Side-chain swaps in an antibody against the HigA antitoxin

The target is a bacterial HigA-family addiction module antidote protein, or one domain of it: MIPEFAGTAESVSRDEGLYRPHPGDVFKRRCLSKSRLKQPEIAALMGISPKHLSRFINGHVSVQIELARKLESVTNISAAAWLNYQNAYDLYKTSSSKPAKQLIYG

The starting binder is an antibody Fv: VH: QVKLVQSGAEVKKPGASVKVSCKASGYTFTGYFIAWVRQAPGQGLEWIGEIDPASGKANYAQKFQGRATMTADTSTSTVYMELSSLRSEDTAVYYCARFNLYILALDVWGQGTTVTVSS VL: DIQMTQSPSSLSASVGDRVTITCQASQDIDKALNWYQQKPGKAPKLLIYYASTLLSGVPSRFSGSGSGTDYTFTISSLQPEDIATYYCQQQDELPVTFGGGTKVEIK

Here is the predicted structure of the unmutated complex.
Amino acid sequence: MIPEFAGTAESVSRDEGLYRPHPGDVFKRRCLSKSRLKQPEIAALMGISPKHLSRFINGHVSVQIELARKLESVTNISAAAWLNYQNAYDLYKTSSSKPAKQLIYG
Amino acid sequence: QVKLVQSGAEVKKPGASVKVSCKASGYTFTGYFIAWVRQAPGQGLEWIGEIDPASGKANYAQKFQGRATMTADTSTSTVYMELSSLRSEDTAVYYCARFNLYILALDVWGQGTTVTVSS
Amino acid sequence: DIQMTQSPSSLSASVGDRVTITCQASQDIDKALNWYQQKPGKAPKLLIYYASTLLSGVPSRFSGSGSGTDYTFTISSLQPEDIATYYCQQQDELPVTFGGGTKVEIK
């Protein structure tokens, strides 16, 4: 019997060093691709400038609570999910500079 | 363990409908989309569509628009895909797969459900 | 819709050979390209996402590269357990589309 690989969804979720797209890229590929509206119209619905939306899409603006709420209002993907995508991206981007363990327990 | 377990094989006549279930376990059901992908005998993979279980909103490939219906039951962590007006060319193995928005990939697949449409 | 042209449709190689599979997208997909392995009678299994990122536990003999419209999947030293059909899949936009698949056999 030919052995199976160990690479599973569990492995992906635990490995912070693996690539994670910026939430702006998730929005572009999964939300914008389904929309009939152009970016300026979407920005207006979100109550942000077209430049701010463009910067988010291009990975120059992080998702914070206010933006997460606005993303939920136009995508129906929860604000919590958007914040989680941002956290995954941030952990990925800082994984090579992760501090060594210096546990405070005895 | 993240798992997708599908309902058993189906044999149908042309013109009938089939409803396949996909029960998820081992992860937060509403945090990931579920896609449906089919594979006719000896053929490649064909995306049917996907559903966001949190909202119940589905998106279908144009070929299946009007014939495929996806629903989610968050109380049982189960997604359903119904295909109506079946034809012999709908004979295939039907897979559900978890779409992981954290990596933009189908990272966990169900075992597949064989649907056979014959007279 | 984005068309994915995968080649070759099949190949036969010896254990230890370098195997190369290509996918061409009908438009720039900016590395939104995944690779799946499907063994006979089994569901597909994700190996590589975002063109070149290997999942943890996937053997290092598997690799992916490319940008724009042209993507390559390589097995550096083919093993008996690598007998499978391999599929590329674009994730740049909906609808999701797959390449036609490449059946890899041992000679």

The site combines helical target residues, including Val26, Arg29, Arg30, Lys34, Asn84, Tyr85 and Ala88, with loop residues such as Phe5, Asp15, Leu18 to Pro21, Asn76 and Ile77. Numbering runs sequentially along each chain, without an antibody scheme. All structures and binding outcomes here come from a prediction model, and none is measured. Each variant is built on the incumbent, the best design so far, and compared with it.

1. What follows from heavy-chain L101V/L104N with light-chain L94I? Heavy-chain Leu101 rests on target Val26 and Tyr85, Leu104 on target Pro21, Val26 and Arg30, and light-chain Leu94 on target Arg30 and Lys34. The variant is far less likely to bind, by the model, which cannot place it reliably. Shortening one leucine and making another polar may remove too much nonpolar surface around target Val26.

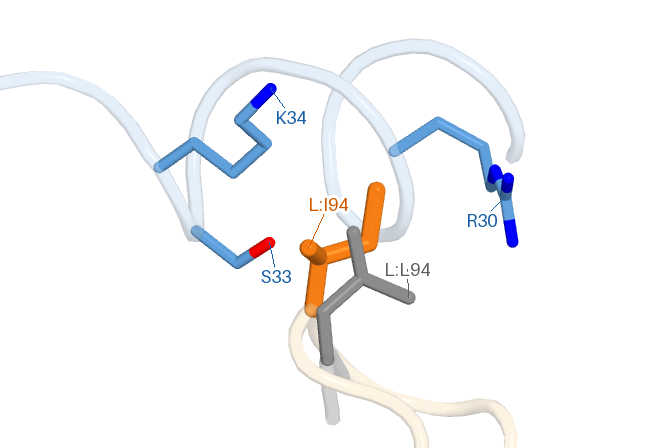
Light-chain L94I beside target Arg30, Ser33 and Lys34, with the old side chain gray, the new one orange and the target's residues blue. Each close-up shows one of several predicted models, with close polar atoms joined by dashes; the text counts only contacts that most of the models share.

2. How does heavy-chain Y102L fare with light-chain L54I/S56L? Heavy-chain Tyr102 lies against target Asn84, Tyr85 and Ala88. Light-chain Leu54 grazes target Leu18, while Ser56 hydrogen-bonds to target Asp15 and, backbone to backbone, Gly7. Predicted affinity is lower. Leu102 misses target Ala88, Leu56 makes neither hydrogen bond, and Ile54 changes little. Both the shorter reach and the lost polar contacts could contribute.

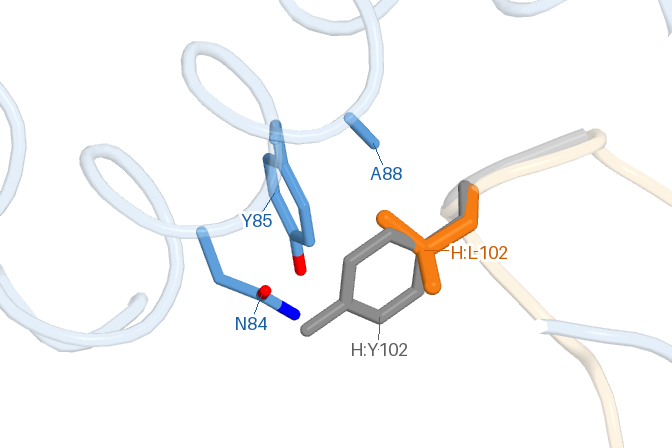
Heavy-chain Y102L with target Asn84, Tyr85 and Ala88.

3. What about light-chain Y50Q/D92I? Tyr50 leans on target Tyr19, and Asp92 forms a salt bridge with target Arg29. The pair is computed to be unfavorable. Gln50 stays on target Tyr19 and adds a hydrogen bond to Arg29, but Ile92 only brushes that arginine, and light-chain Ile29 loses its backbone bond to it. A neutral hydrogen bond is probably poor compensation for a charge pair.

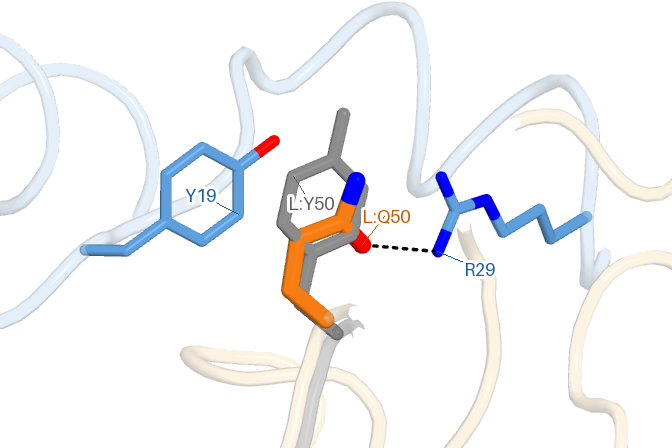
Light-chain Y50Q with target Tyr19 and Arg29.

4. Where do heavy-chain F99D/I103M and light-chain S56H lead? Heavy-chain Phe99 sits against target Arg30 and Ile103 against target Val12 and Arg20, while light-chain Ser56 bonds to target Gly7 and Asp15. Predicted affinity is higher, and this variant becomes the incumbent. Asp99 forms a salt bridge with target Arg30. His56 keeps the bond to target Asp15 and lies against it and Leu18, whereas Met103 makes only faint contact. Pairing the arginine's charge is a plausible benefit, though the three swaps are not separated.

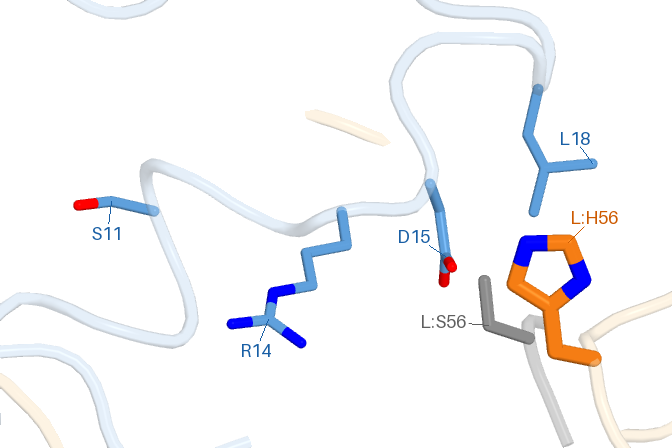
Light-chain S56H with target Ser11, Arg14, Asp15 and Leu18.

5. What comes of heavy-chain D99L/Y102F? Asp99 pairs with target Arg30, and Tyr102 covers target Asn84, Tyr85 and Ala88. The swaps are predicted to destabilize the complex greatly. Phe102 keeps those neighbors and adds target Ser11, but Leu99 hardly reaches Arg30, and heavy-chain Leu104 loses that arginine too. Weaker engagement of target Arg30 may be the cause, although the missing tyrosine hydroxyl could also matter.

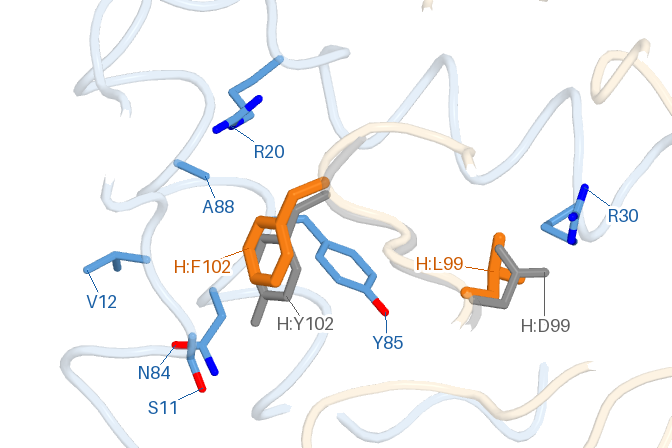
Heavy-chain D99L/Y102F with target residues including Arg30, Asn84, Tyr85 and Ala88.

6. How does the model treat heavy-chain Y102R with light-chain A32I/Q91D? Heavy-chain Tyr102 occupies the patch around target Tyr85, light-chain Ala32 touches target Arg29, and Gln91 hydrogen-bonds to target Arg30. Predicted affinity is much lower, and no dependable pose emerges. Arginine may suit that uncharged patch poorly, and isoleucine may need more room than the alanine's place allows.

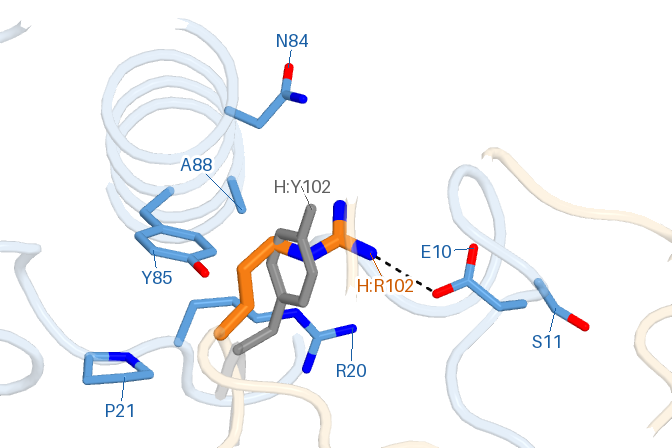
Heavy-chain Y102R with target residues including Arg20, Asn84, Tyr85 and Ala88.

7. What is the effect of heavy-chain L101W with light-chain L54I? Heavy-chain Leu101 contacts target Val26, Arg30 and Tyr85, while light-chain Leu54 skims target Leu18. The variant is more likely to bind, by the model, and takes over as the incumbent. Trp101 keeps all three neighbors and also reaches target Ile77. The pose shifts, bringing light-chain Gln91 against target Arg30 with a backbone hydrogen bond, while heavy-chain Glu50 loses its salt bridge there. Since Ile54 remains marginal, the likelier source of the gain is the broad indole ring filling a largely nonpolar space.

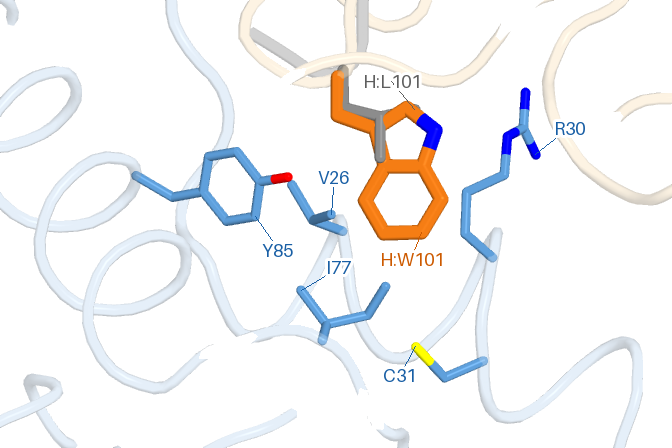
Heavy-chain L101W with target Val26, Arg30, Cys31, Ile77 and Tyr85.

8. What happens with heavy-chain F33Y and light-chain Y49N? Heavy-chain Phe33 rests on target Ile77. Light-chain Tyr49, a framework residue, lies against target Tyr19 and hydrogen-bonds to its backbone and to Arg20. This combination is computed to be strongly unfavorable. In an altered pose, Tyr33 still meets target Ile77, but Asn49 scarcely contacts Tyr19. Asparagine seems too short to supply the packing and hydrogen bonds that tyrosine provides together.

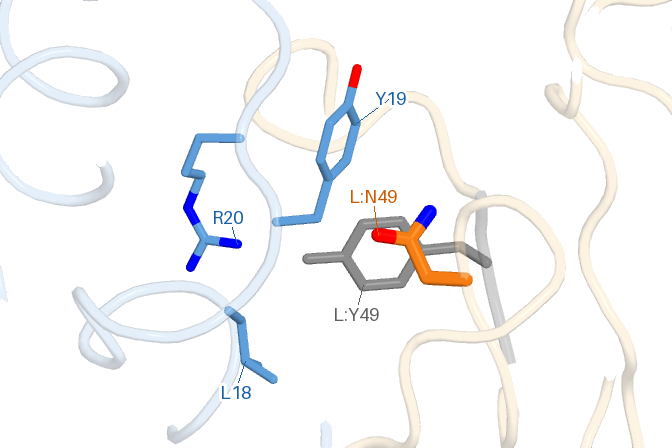
Light-chain Y49N with target Leu18, Tyr19 and Arg20.

9. How do heavy-chain L104A and light-chain D92S play out? Heavy-chain Leu104 presses on target Pro21 and Arg30, and light-chain Asp92 pairs with target Arg29. Predicted affinity is far lower, with the binding position left uncertain. Alanine gives up nonpolar bulk and serine gives up charge, so support for both neighboring arginines probably weakens at once.

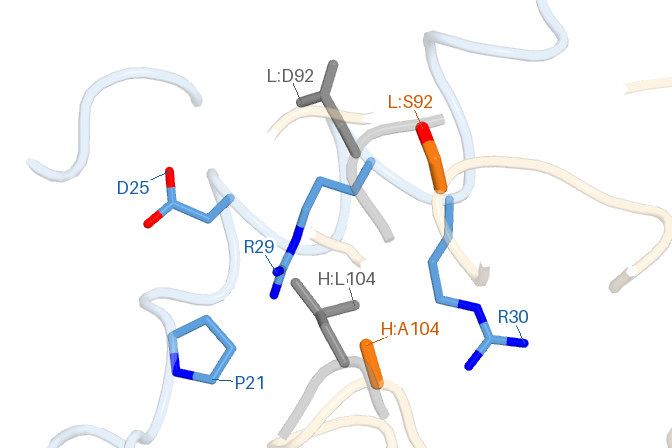
Heavy-chain L104A and light-chain D92S with target Pro21, Asp25, Arg29 and Arg30.

10. What does heavy-chain F33Y/N59D/L104I do? Phe33 contacts target Ile77, Asn59 just reaches target Lys34, and Leu104 meets target Pro21 and Arg30. By the model, the variant is much less likely to bind. Asp59 gains a salt bridge with target Lys34, but the pose moves: Tyr33 trades Ile77 for Arg30, and Ile104 trades Arg30 for Arg29. Light-chain Gln91 and Leu94 also stop packing against target Arg30. Disturbing that arginine's surroundings apparently outweighs the new charge pair.

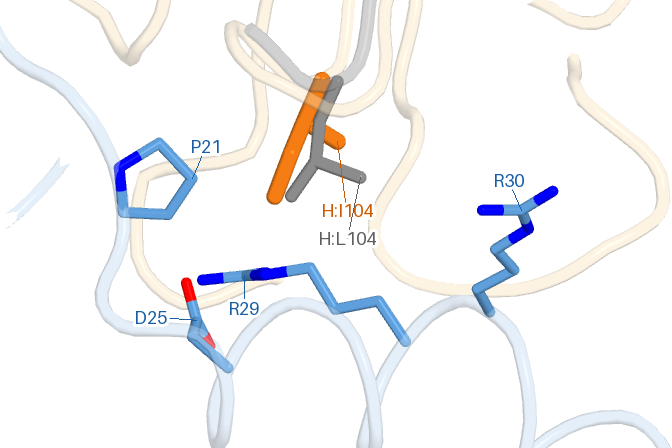
Heavy-chain L104I with target Pro21, Asp25, Arg29 and Arg30.

11. What should we expect of light-chain D30N/L55F? Asp30 holds target Arg29 through a salt bridge and a backbone hydrogen bond, and Leu55 touches target Phe5. The pair is predicted to destabilize the complex severely, and the model settles on no trustworthy arrangement. Asparagine preserves aspartate's shape without its charge, which would remove the salt bridge, though the larger Phe55 may also fit badly.

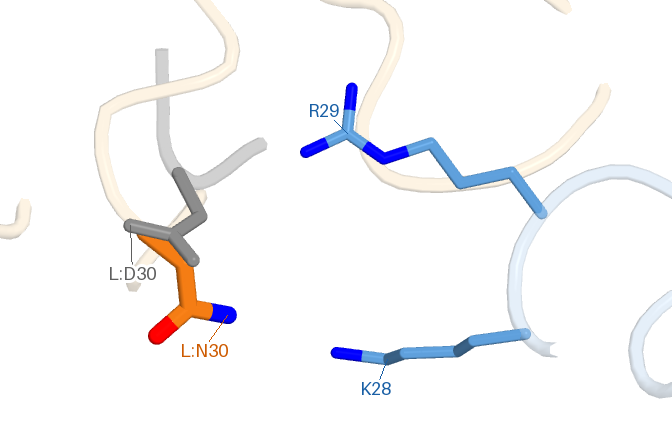
Light-chain D30N with target Lys28 and Arg29.

12. How does heavy-chain S55H combine with light-chain L55V/H56V? Heavy-chain Ser55 grazes target Asn76. Light-chain Leu55 meets target Phe5, and His56 now only brushes target Asp15 and Leu18. Predicted affinity is considerably lower. The binder shifts, with heavy-chain His55 bonding to the backbone of target Asn76 and light-chain Val56 resting on Asp15. Light-chain Val55 has no lasting contact, however, and Leu94 leaves target Arg30. The gains at the rim may not cover these losses.

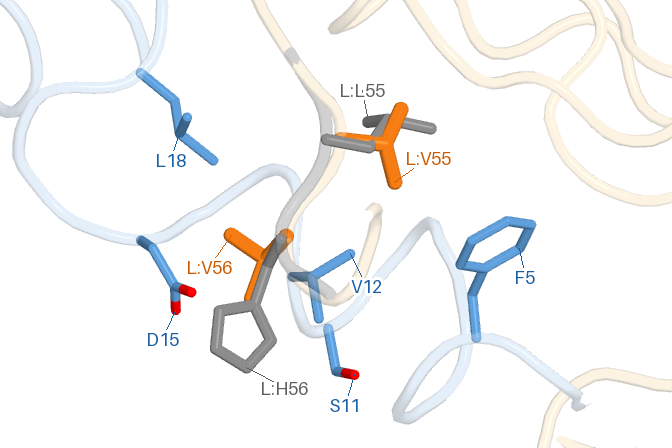
Light-chain L55V/H56V with target Phe5, Ser11, Val12, Asp15 and Leu18.

13. What results from heavy-chain S55Y with light-chain I29T? Heavy-chain Ser55 lies at the edge of target Asn76, and light-chain Ile29 bonds through its backbone to target Arg29. The swaps are computed to be highly unfavorable, and yield no reliable complex. Threonine has the same backbone, so the contacts offer no direct explanation. It might reshape its loop, or the tyrosine might crowd the target.

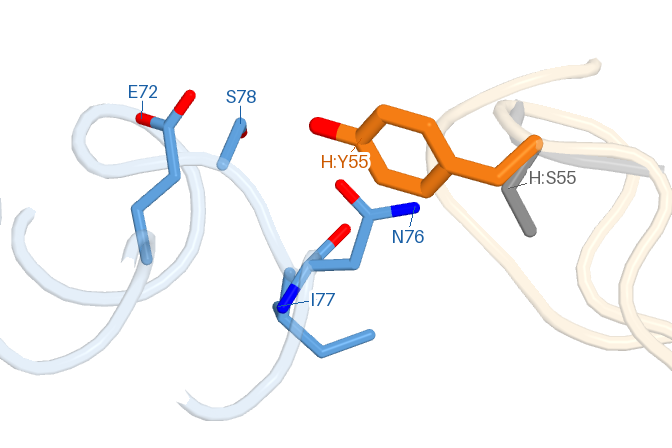
Heavy-chain S55Y, overlaid on the incumbent's pose, with target Glu72, Asn76, Ile77 and Ser78.

14. Where does light-chain A32I/Y50D/L55N leave the design? The old residues lie against target Arg29, Tyr19 and Phe5, respectively. Binding is far less likely, by the model, whose placement of the variant is unreliable. Small polar side chains are probably poor partners for the two target rings, and Ile32 may again crowd target Arg29.

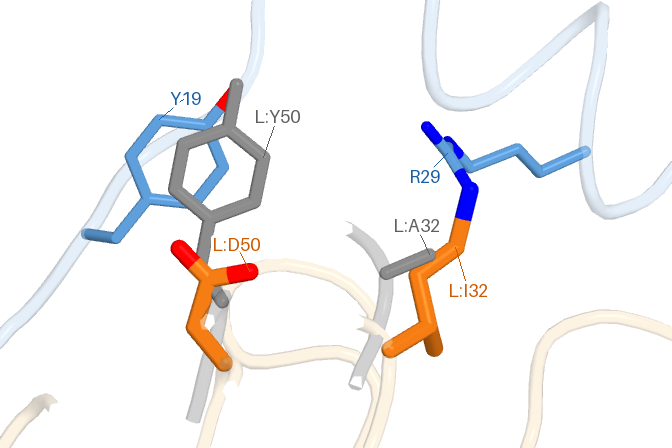
Light-chain A32I/Y50D with target Tyr19 and Arg29.

15. What about light-chain T53N/H56S/E93D? Thr53 contacts target Leu18 and Tyr19. His56 lightly touches target Asp15 and Leu18, and Glu93 skirts target Arg29, Arg30 and Ser33. Predicted affinity is lower. The pose changes, Asn53 keeps only target Tyr19, and Asp93 stays peripheral. The restored Ser56 does not recover its original hydrogen bonds. Losing threonine's methyl group near target Leu18 may account for part of the decline.

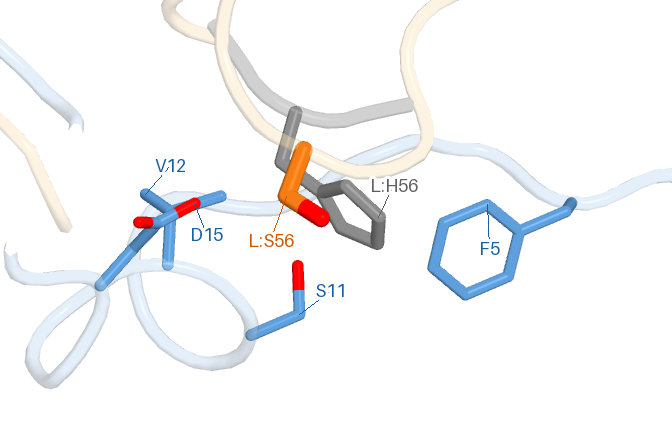
Light-chain H56S with target Phe5, Ser11, Val12 and Asp15.

16. How does light-chain I29L/Y49W/I54P turn out? Ile29 makes its backbone bond to target Arg29, Tyr49 bonds to target Tyr19 and Arg20, and Ile54 grazes target Leu18. These swaps are predicted to destabilize the complex sharply, leaving the pose unresolved. Tryptophan is aromatic but lacks tyrosine's hydroxyl, and proline may distort the loop that faces this stretch of the target.

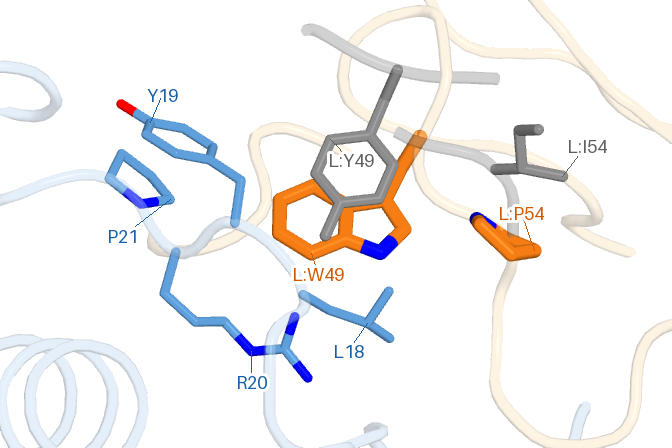
Light-chain Y49W/I54P with target Leu18, Tyr19, Arg20 and Pro21.

17. What follows from heavy-chain Y102F with light-chain I29L/L55Y? Heavy-chain Tyr102 covers target Asn84, Tyr85 and Ala88, light-chain Ile29 bonds to target Arg29, and Leu55 rests on target Phe5. The variant is computed to be very unfavorable. Phe102 and Leu29 preserve their contacts in a shifted pose, while Tyr55 finds no consistent partner. Losing target Phe5 may contribute, but the contacts hardly explain so large a drop.

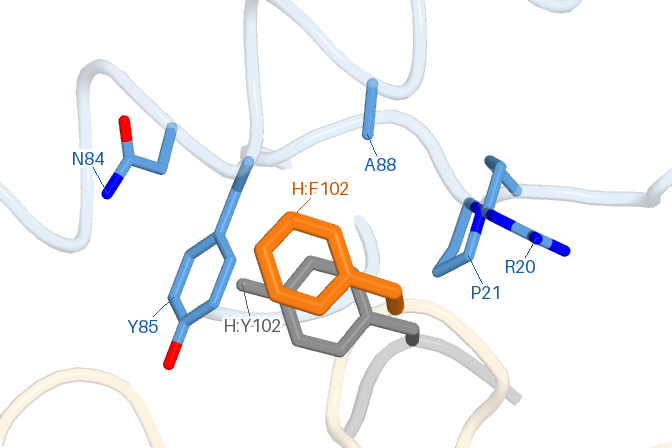
Heavy-chain Y102F with target Arg20, Pro21, Asn84, Tyr85 and Ala88.

18. What comes of heavy-chain D99L with light-chain Q91D? Heavy-chain Asp99 now only grazes target Arg30, while light-chain Gln91 lies against that arginine and bonds to it through the backbone. Predicted affinity is much lower, and no convincing pose is found. Moving the negative charge from one chain to the other may bury it awkwardly while sacrificing the glutamine's fit. Each swap also appears in an earlier unfavorable variant, so either could be responsible.

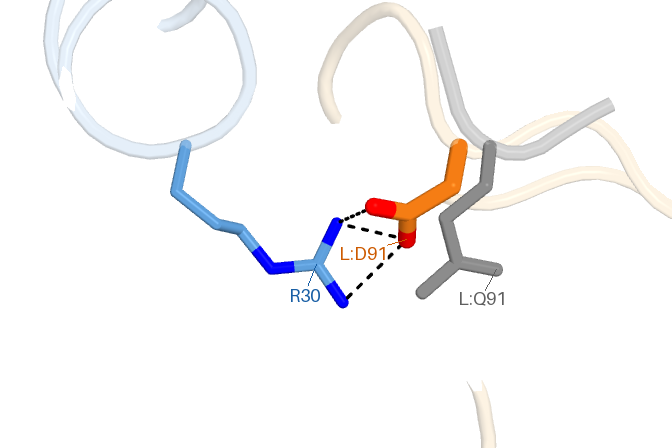
Light-chain Q91D with target Arg30.

The best design overall is variant 7, which carries heavy-chain F99D/L101W/I103M and light-chain L54I/S56H. Its predicted affinity is higher than that of the start, and the model is confident of its interface.

Its sequence is: VH: QVKLVQSGAEVKKPGASVKVSCKASGYTFTGYFIAWVRQAPGQGLEWIGEIDPASGKANYAQKFQGRATMTADTSTSTVYMELSSLRSEDTAVYYCARDNWYMLALDVWGQGTTVTVSS VL: DIQMTQSPSSLSASVGDRVTITCQASQDIDKALNWYQQKPGKAPKLLIYYASTILHGVPSRFSGSGSGTDYTFTISSLQPEDIATYYCQQQDELPVTFGGGTKVEIK

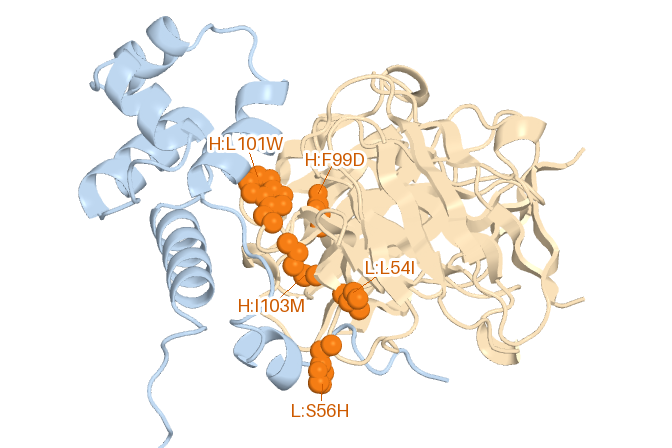
The whole final complex, with the target pale blue, the binder pale orange and side chains that differ from the start as orange spheres.

What does this target want from a binder? Since swaps always come in groups, the needs of single positions remain inferences. The predictions favor close company for its two adjacent arginines. Target Arg29 takes acidic side chains at light-chain 30 and 92, a small alanine at 32 and the backbone of Ile29. Target Arg30 is surrounded by heavy-chain Trp101 and Leu104 and light-chain Gln91 and Leu94. Aspartate is favored nearby at heavy-chain 99, although its salt bridge does not persist in the final pose.

Elsewhere the predictions favor rings and well-fitted nonpolar groups. On the heavy chain, these are tryptophan at 101 across target Val26, Ile77 and Tyr85, tyrosine at 102 over Asn84, Tyr85 and Ala88, and phenylalanine at 33 against Ile77. On the light chain, they are tyrosines at 49 and 50 with Thr53 along target Leu18 to Arg20, and leucine at 55 against Phe5. The predictions argue against neutralizing the partners of target Arg29, enlarging light-chain Ala32, shrinking or reshaping heavy-chain Leu104, replacing the contacting tyrosines, or gaining contacts at the rim at the expense of the packing around target Arg30.